Side-chain changes in a minibinder against a MANSC domain

The target was the MANSC domain of human Kunitz-type protease inhibitor 1.

Target sequence: GVPGFVLDTNASVSNGATFLESPTVRRGWDCVRACCTTQNCNLALVELQPDRGEDAIAACFLINCLYEQNFVCKFAPREGFINY

Starting binder sequence: SEEEDRLVEFYFRLGMEILENLIKEIKTEDDELEALYFMMFMIVMLKGLIEENGLSEDLVQKEKSKFREVLEKLPRFREIFEEEFLEIFEFLLS

The two are predicted to dock like this:
Amino acid sequence: GVPGFVLDTNASVSNGATFLESPTVRRGWDCVRACCTTQNCNLALVELQPDRGEDAIAACFLINCLYEQNFVCKFAPREGFINY
Amino acid sequence: SEEEDRLVEFYFRLGMEILENLIKEIKTEDDELEALYFMMFMIVMLKGLIEENGLSEDLVQKEKSKFREVLEKLPRFREIFEEEFLEIFEFLLS
């Protein structure tokens, strides 16, 4: 399988990232749209539903990964995880 | 649809600006891995949006081409993709 990537939430926030919103949406498209219409959003984090077999996403987080003009979000590979 | 194409184009333009800046500032191996992981996260997002449908083939190839250009300029990124992340590499070439 393809290894997934996860956002290291603690490291990212410690570096200055801001979690802006977590809207309730059904599709990855809706999460991207929300990011595009939210000031300072430059990352749409989509979580999939691993247990249900549904097409809908499990969660959407809108994130500002820029702090003082630097990219501060940290990602880590996770074997067996599937992300958008 | 045209709206979905425009949203993807806008979102990935922002991501590409960030990626280009990360690449420009590479000084250590850790900096290199940071840029690589962000790039891969962007590619995985593109793949997921394509699987949901709605994107024209022209837009899909336009966005893939941007990532392919990065690999052409950074042979070490291409090597890593080919050796450790082959599925993502093959997705970009398809």

Every structure and binding outcome described here was predicted by computation rather than measured.

The mutant E4K+F10K showed a gain in predicted affinity over the starting binder and became the reference. On the binder's first helix, Lys4 lay against target Trp29, as the glutamate had. Lys10 kept the phenylalanine's contact with target Cys36 and added a hydrogen bond to its backbone. Lysine may suit this site because its long stem can pack while its amine donates a hydrogen bond, although neither mutation was tested alone.

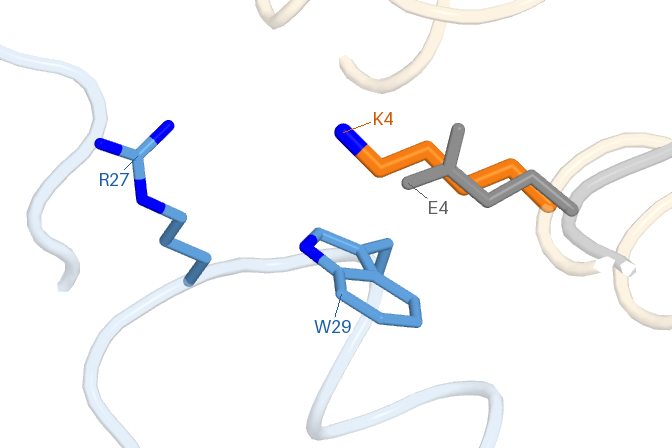
E4K beside target Arg27 and Trp29, with the old side chain gray, the new one orange and target residues blue. Here and below, any dashes link polar atoms that lie close in one sampled model; the discussion ignores those that don't recur across predictions.

Introduced into the reference, K4E+E25N+E34N+K47R was a slight setback for predicted binding. On the binder's second helix, Asn34 hydrogen-bonded to the backbone of target Cys73 and Phe75, where Glu34 had only grazed the surface. Binder Tyr11 and Phe41, however, both lost contact with target Leu43, which may have outweighed the new bonds.

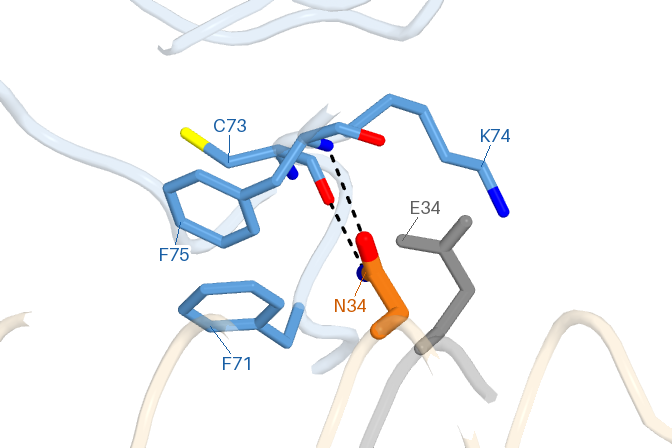
E34N with target Phe71, Cys73, Lys74 and Phe75.

With E3I+F41W, the complex was expected to form far less readily. Binder Ile3 lost the glutamate's salt bridge to target Arg33. Binder Phe41 had rested on target Leu43, Leu45 and Phe75, whereas tryptophan left Phe75 and reached Phe5 and Ala44. The larger ring may have fitted this hydrophobic patch poorly, but its effect could not be separated from that of E3I.

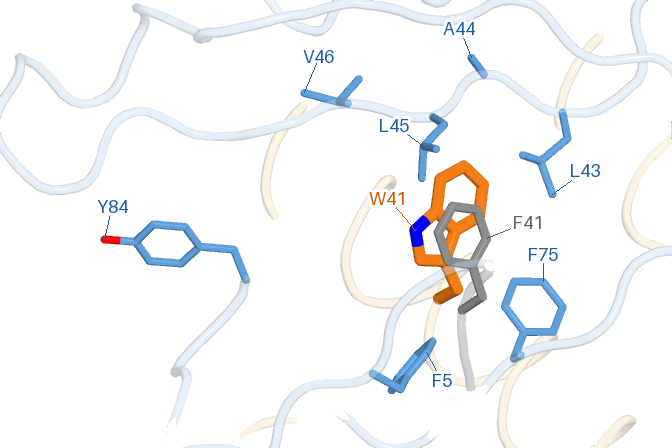
F41W among target Phe5, Leu43, Ala44, Leu45 and Phe75.

L7I+I18G+E25N+M40A seemed slightly favorable to modelled binding, and this mutant became the reference. Binder Ile7 added target Trp29 to the leucine's contacts with Arg33 and Cys36, and Asn25 hydrogen-bonded to target Asn70 from a previously idle position. Binder Ala40 still reached target Phe5, while Gly18 gave up most of the isoleucine's packing. The salt bridge from binder Glu3 also disappeared, suggesting that it was dispensable.

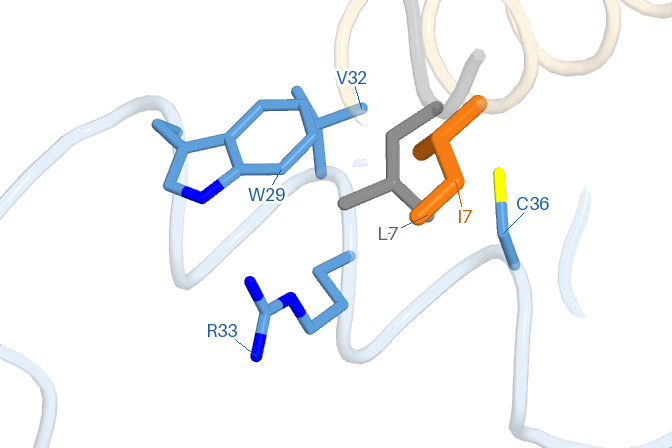
L7I beside target Trp29, Val32, Arg33 and Cys36.

The mutant K4E+Y11M+F85Y suffered a large loss in predicted affinity. It could not be placed reliably on the target, so its contacts were unknown. In the reference, binder Tyr11 had nestled among target Val32, Cys35, Cys36, Leu43 and Ala44, with a hydrogen bond to the Ala44 backbone. Methionine has neither the ring nor the hydroxyl, a plausible cause of the loss.

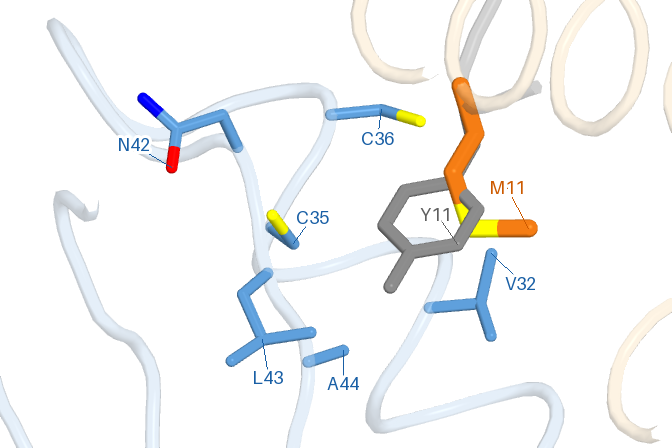
Y11M among target Val32, Cys35, Cys36, Leu43 and Ala44.

Introduced into the reference, I7V+N25H+E52Y+E87Q was a severe setback for computed binding and left no dependable complex. Binder Glu52 had hydrogen-bonded to the backbone of target Gly28 and Trp29. A carboxylate suits the exposed amides at the start of a helix, and tyrosine probably could not replace it, though the mutations at binder Ile7 and Asn25 also put contacts at risk.

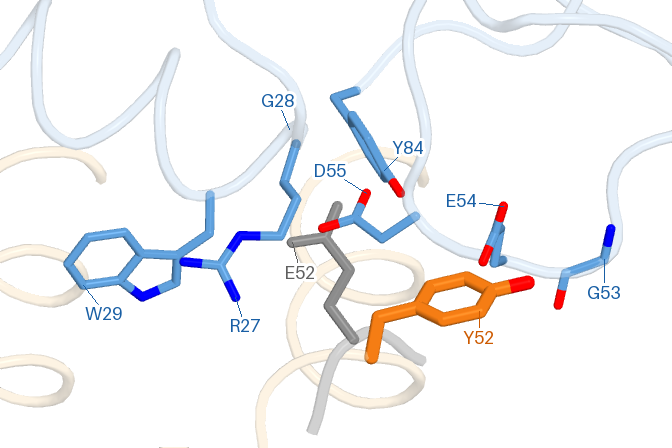
E52Y with target Arg27, Gly28, Trp29 and Tyr84.

When the binder carried K4E+F85Y, its complex was predicted to form about as readily as before, and the reference was kept. Binder Glu4 still touched target Trp29 and removed a positive charge from beside target Arg27, while Tyr85 added target Pro3 to the existing Phe5 contact. Because this pair was tolerated, the large loss with K4E+Y11M+F85Y pointed to Y11M.

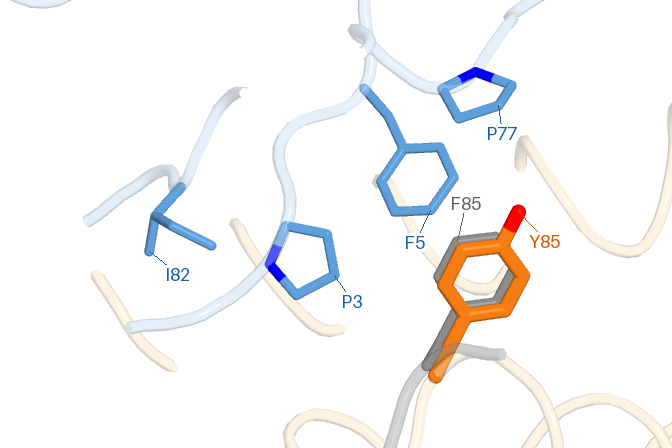
F85Y near target Pro3, Phe5, Pro77 and Ile82.

K4M+E51S appeared inconsequential for predicted binding and was not carried forward. Binder Met4 lay against target Trp29 just as lysine and glutamate had, and Ser51 merely brushed target Tyr84, where Glu51 had made no lasting contact. The tolerance of position 4 suggested that the earlier gain from E4K+F10K owed more to Lys10.

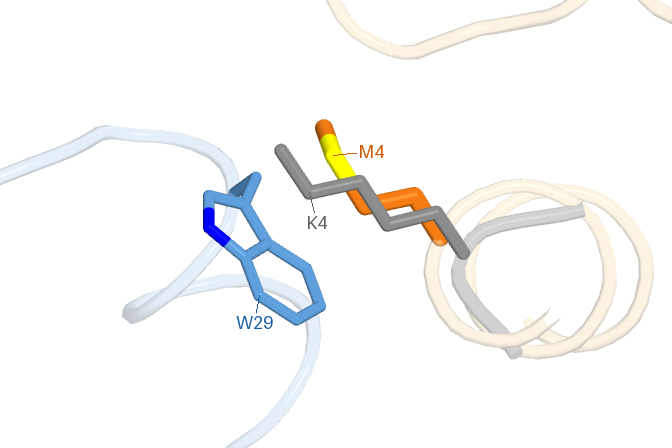
K4M beside target Trp29.

The mutant N21K+L22W+F38W+E87I showed a steep fall in computed affinity, with no trustworthy placement on the target. Binder Asn21 had hydrogen-bonded to the target loop from Gln69 to Phe71, and binder Leu22 and Phe38 had both leaned on target Phe71. Two tryptophans may have crowded this loop, and lysine may have failed to reproduce the asparagine's bonds.

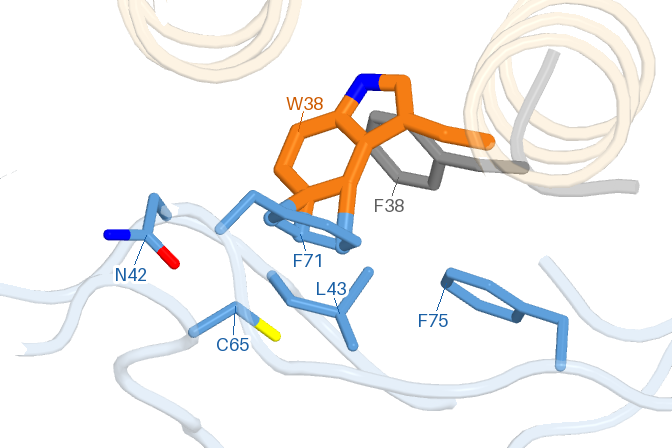
F38W with target Asn42, Leu43, Phe71 and Phe75.

Introduced into the reference, D5E+L22E+E34N+K47I was roughly neutral for modelled binding and was not retained. Binder Glu22 preserved the leucine's contact with target Phe71, while Glu5 and Ile47 made little or no contact. Binder Asn34 again bonded to the backbone of target Cys73 and Phe75. That benefit may have been offset as binder Asn21 and Glu52 lost hydrogen bonds to target Asn70 and Gly28, respectively.

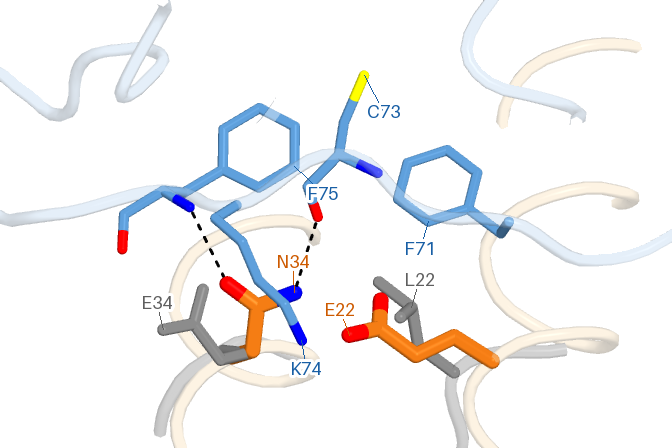
E34N and L22E with target Phe71, Cys73, Lys74 and Phe75.

With G18W+N21F+Y37W+L49V, the complex was expected to form much less readily, and its geometry was uncertain. Binder Tyr37 had covered target Phe5, Phe75, Ala76 and Pro77, and Leu49 had sat against target Trp29 and Val32. Added aromatic bulk, the shorter reach of valine or the removal of the binder's Asn21 amide could each have contributed.

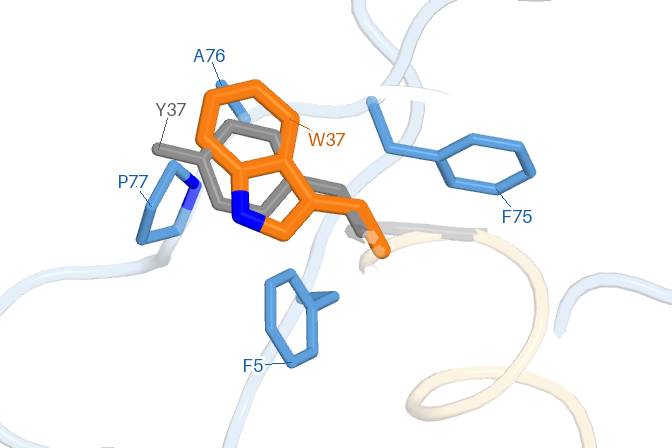
Y37W beside target Phe5, Phe75, Ala76 and Pro77.

N21Y+A40L+E52V seemed strongly unfavorable to predicted binding and gave no credible binding mode. It replaced binder Asn21 and Glu52, which had both hydrogen-bonded to the target backbone. These losses were likelier causes than the size of Leu40, since both methionine and alanine had fitted there against target Phe5.

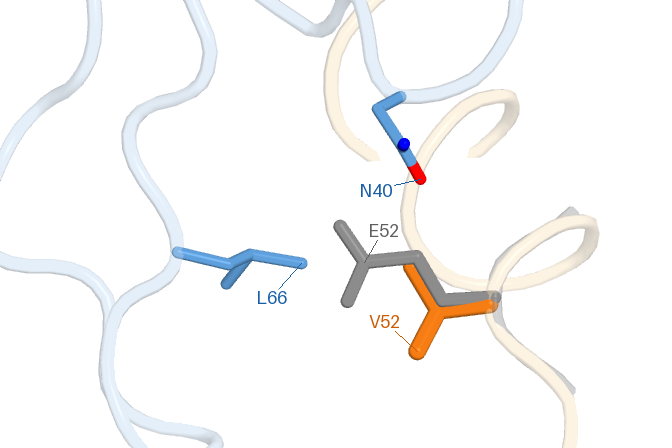
E52V with target Asn40 and Leu66, the old binder overlaid on the new pose.

The mutant Y11Q+M45T+K47R showed a large loss in predicted affinity, and its position on the target was unresolved. Binder Met45 had touched target Val46, whereas Lys47 had no steady partner. Glutamine can form hydrogen bonds but lacks the broad face of tyrosine, so the result was consistent with a need for the ring of binder Tyr11, though Thr45 may have shared the blame.

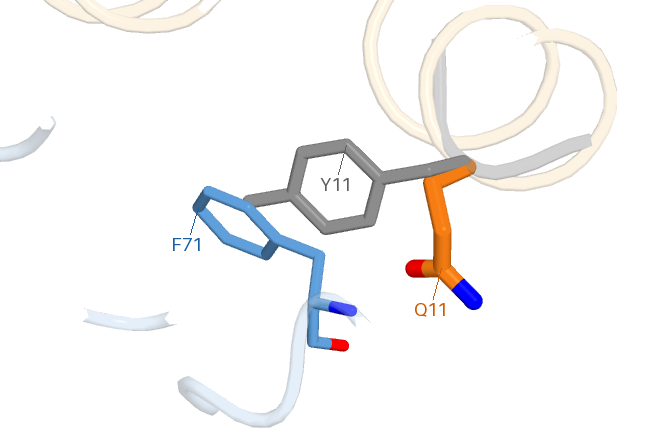
Y11Q with target Phe71, the old binder overlaid on the new pose.

Introduced into the reference, E34N+K47R+N53I was a slight improvement for predicted binding and was kept. Binder Asn34 retained the glutamate's contact with target Lys74 and added bonds to the backbone of Cys73 and Phe75, while Arg47 only skimmed target Val2. Binder Ile53 settled against target Trp29, where Asn53 had made no steady contact. E34N and K47R had appeared together before without a gain, so the hydrophobic contact of Ile53 may have made the difference.

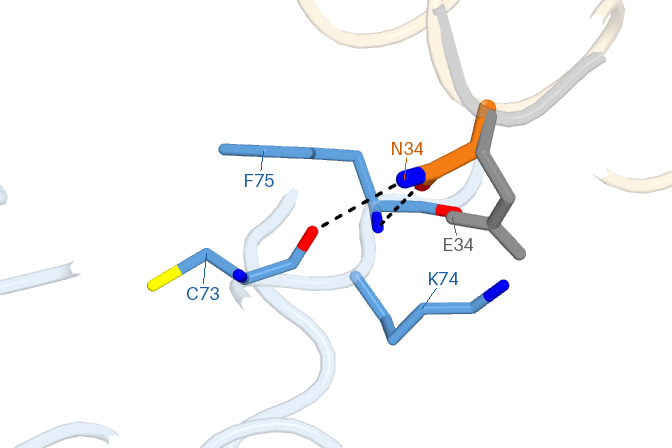
E34N beside target Cys73, Lys74 and Phe75.

This mutant was the best design of the series and was predicted to bind far better than the starting binder. It carried E4K+L7I+F10K+I18G+E25N+E34N+M40A+K47R+N53I.

Final binder sequence: SEEKDRIVEKYFRLGMEGLENLIKNIKTEDDELNALYFMAFMIVMLRGLIEEIGLSEDLVQKEKSKFREVLEKLPRFREIFEEEFLEIFEFLLS

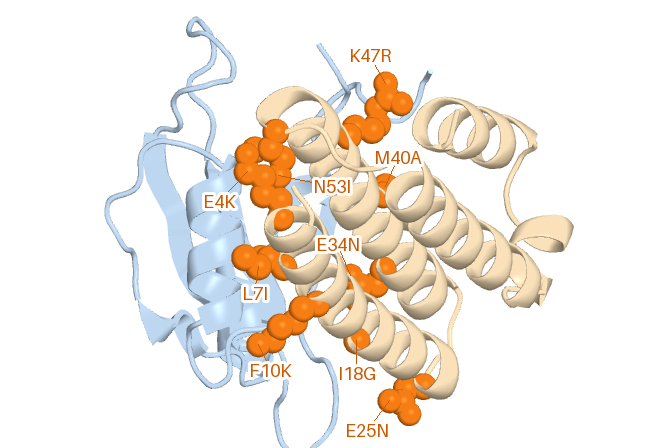
The final complex, with the target pale blue, the binder pale orange and side chains that differ from the start as orange spheres.

The predictions favored a binder with an aromatic center on its first two helices. Tyr11 had the clearest support, combining packing around target Leu43 with a bond to the target Ala44 backbone, while binder Tyr37, Phe38 and Phe41 gathered around target Phe75. Aliphatic side chains at binder positions 7, 49 and 53 suited target Trp29. Around this center, the favored design placed hydrogen-bonding groups at Lys10, Asn21, Asn25, Asn34 and Glu52, most of them engaging the target backbone.

Binder positions 4 and 85 tolerated the replacements tried. The predictions argued against replacing Tyr11 and, less certainly because the mutations came in groups, against removing Asn21 or Glu52 or enlarging positions 37, 38 and 41 to tryptophan.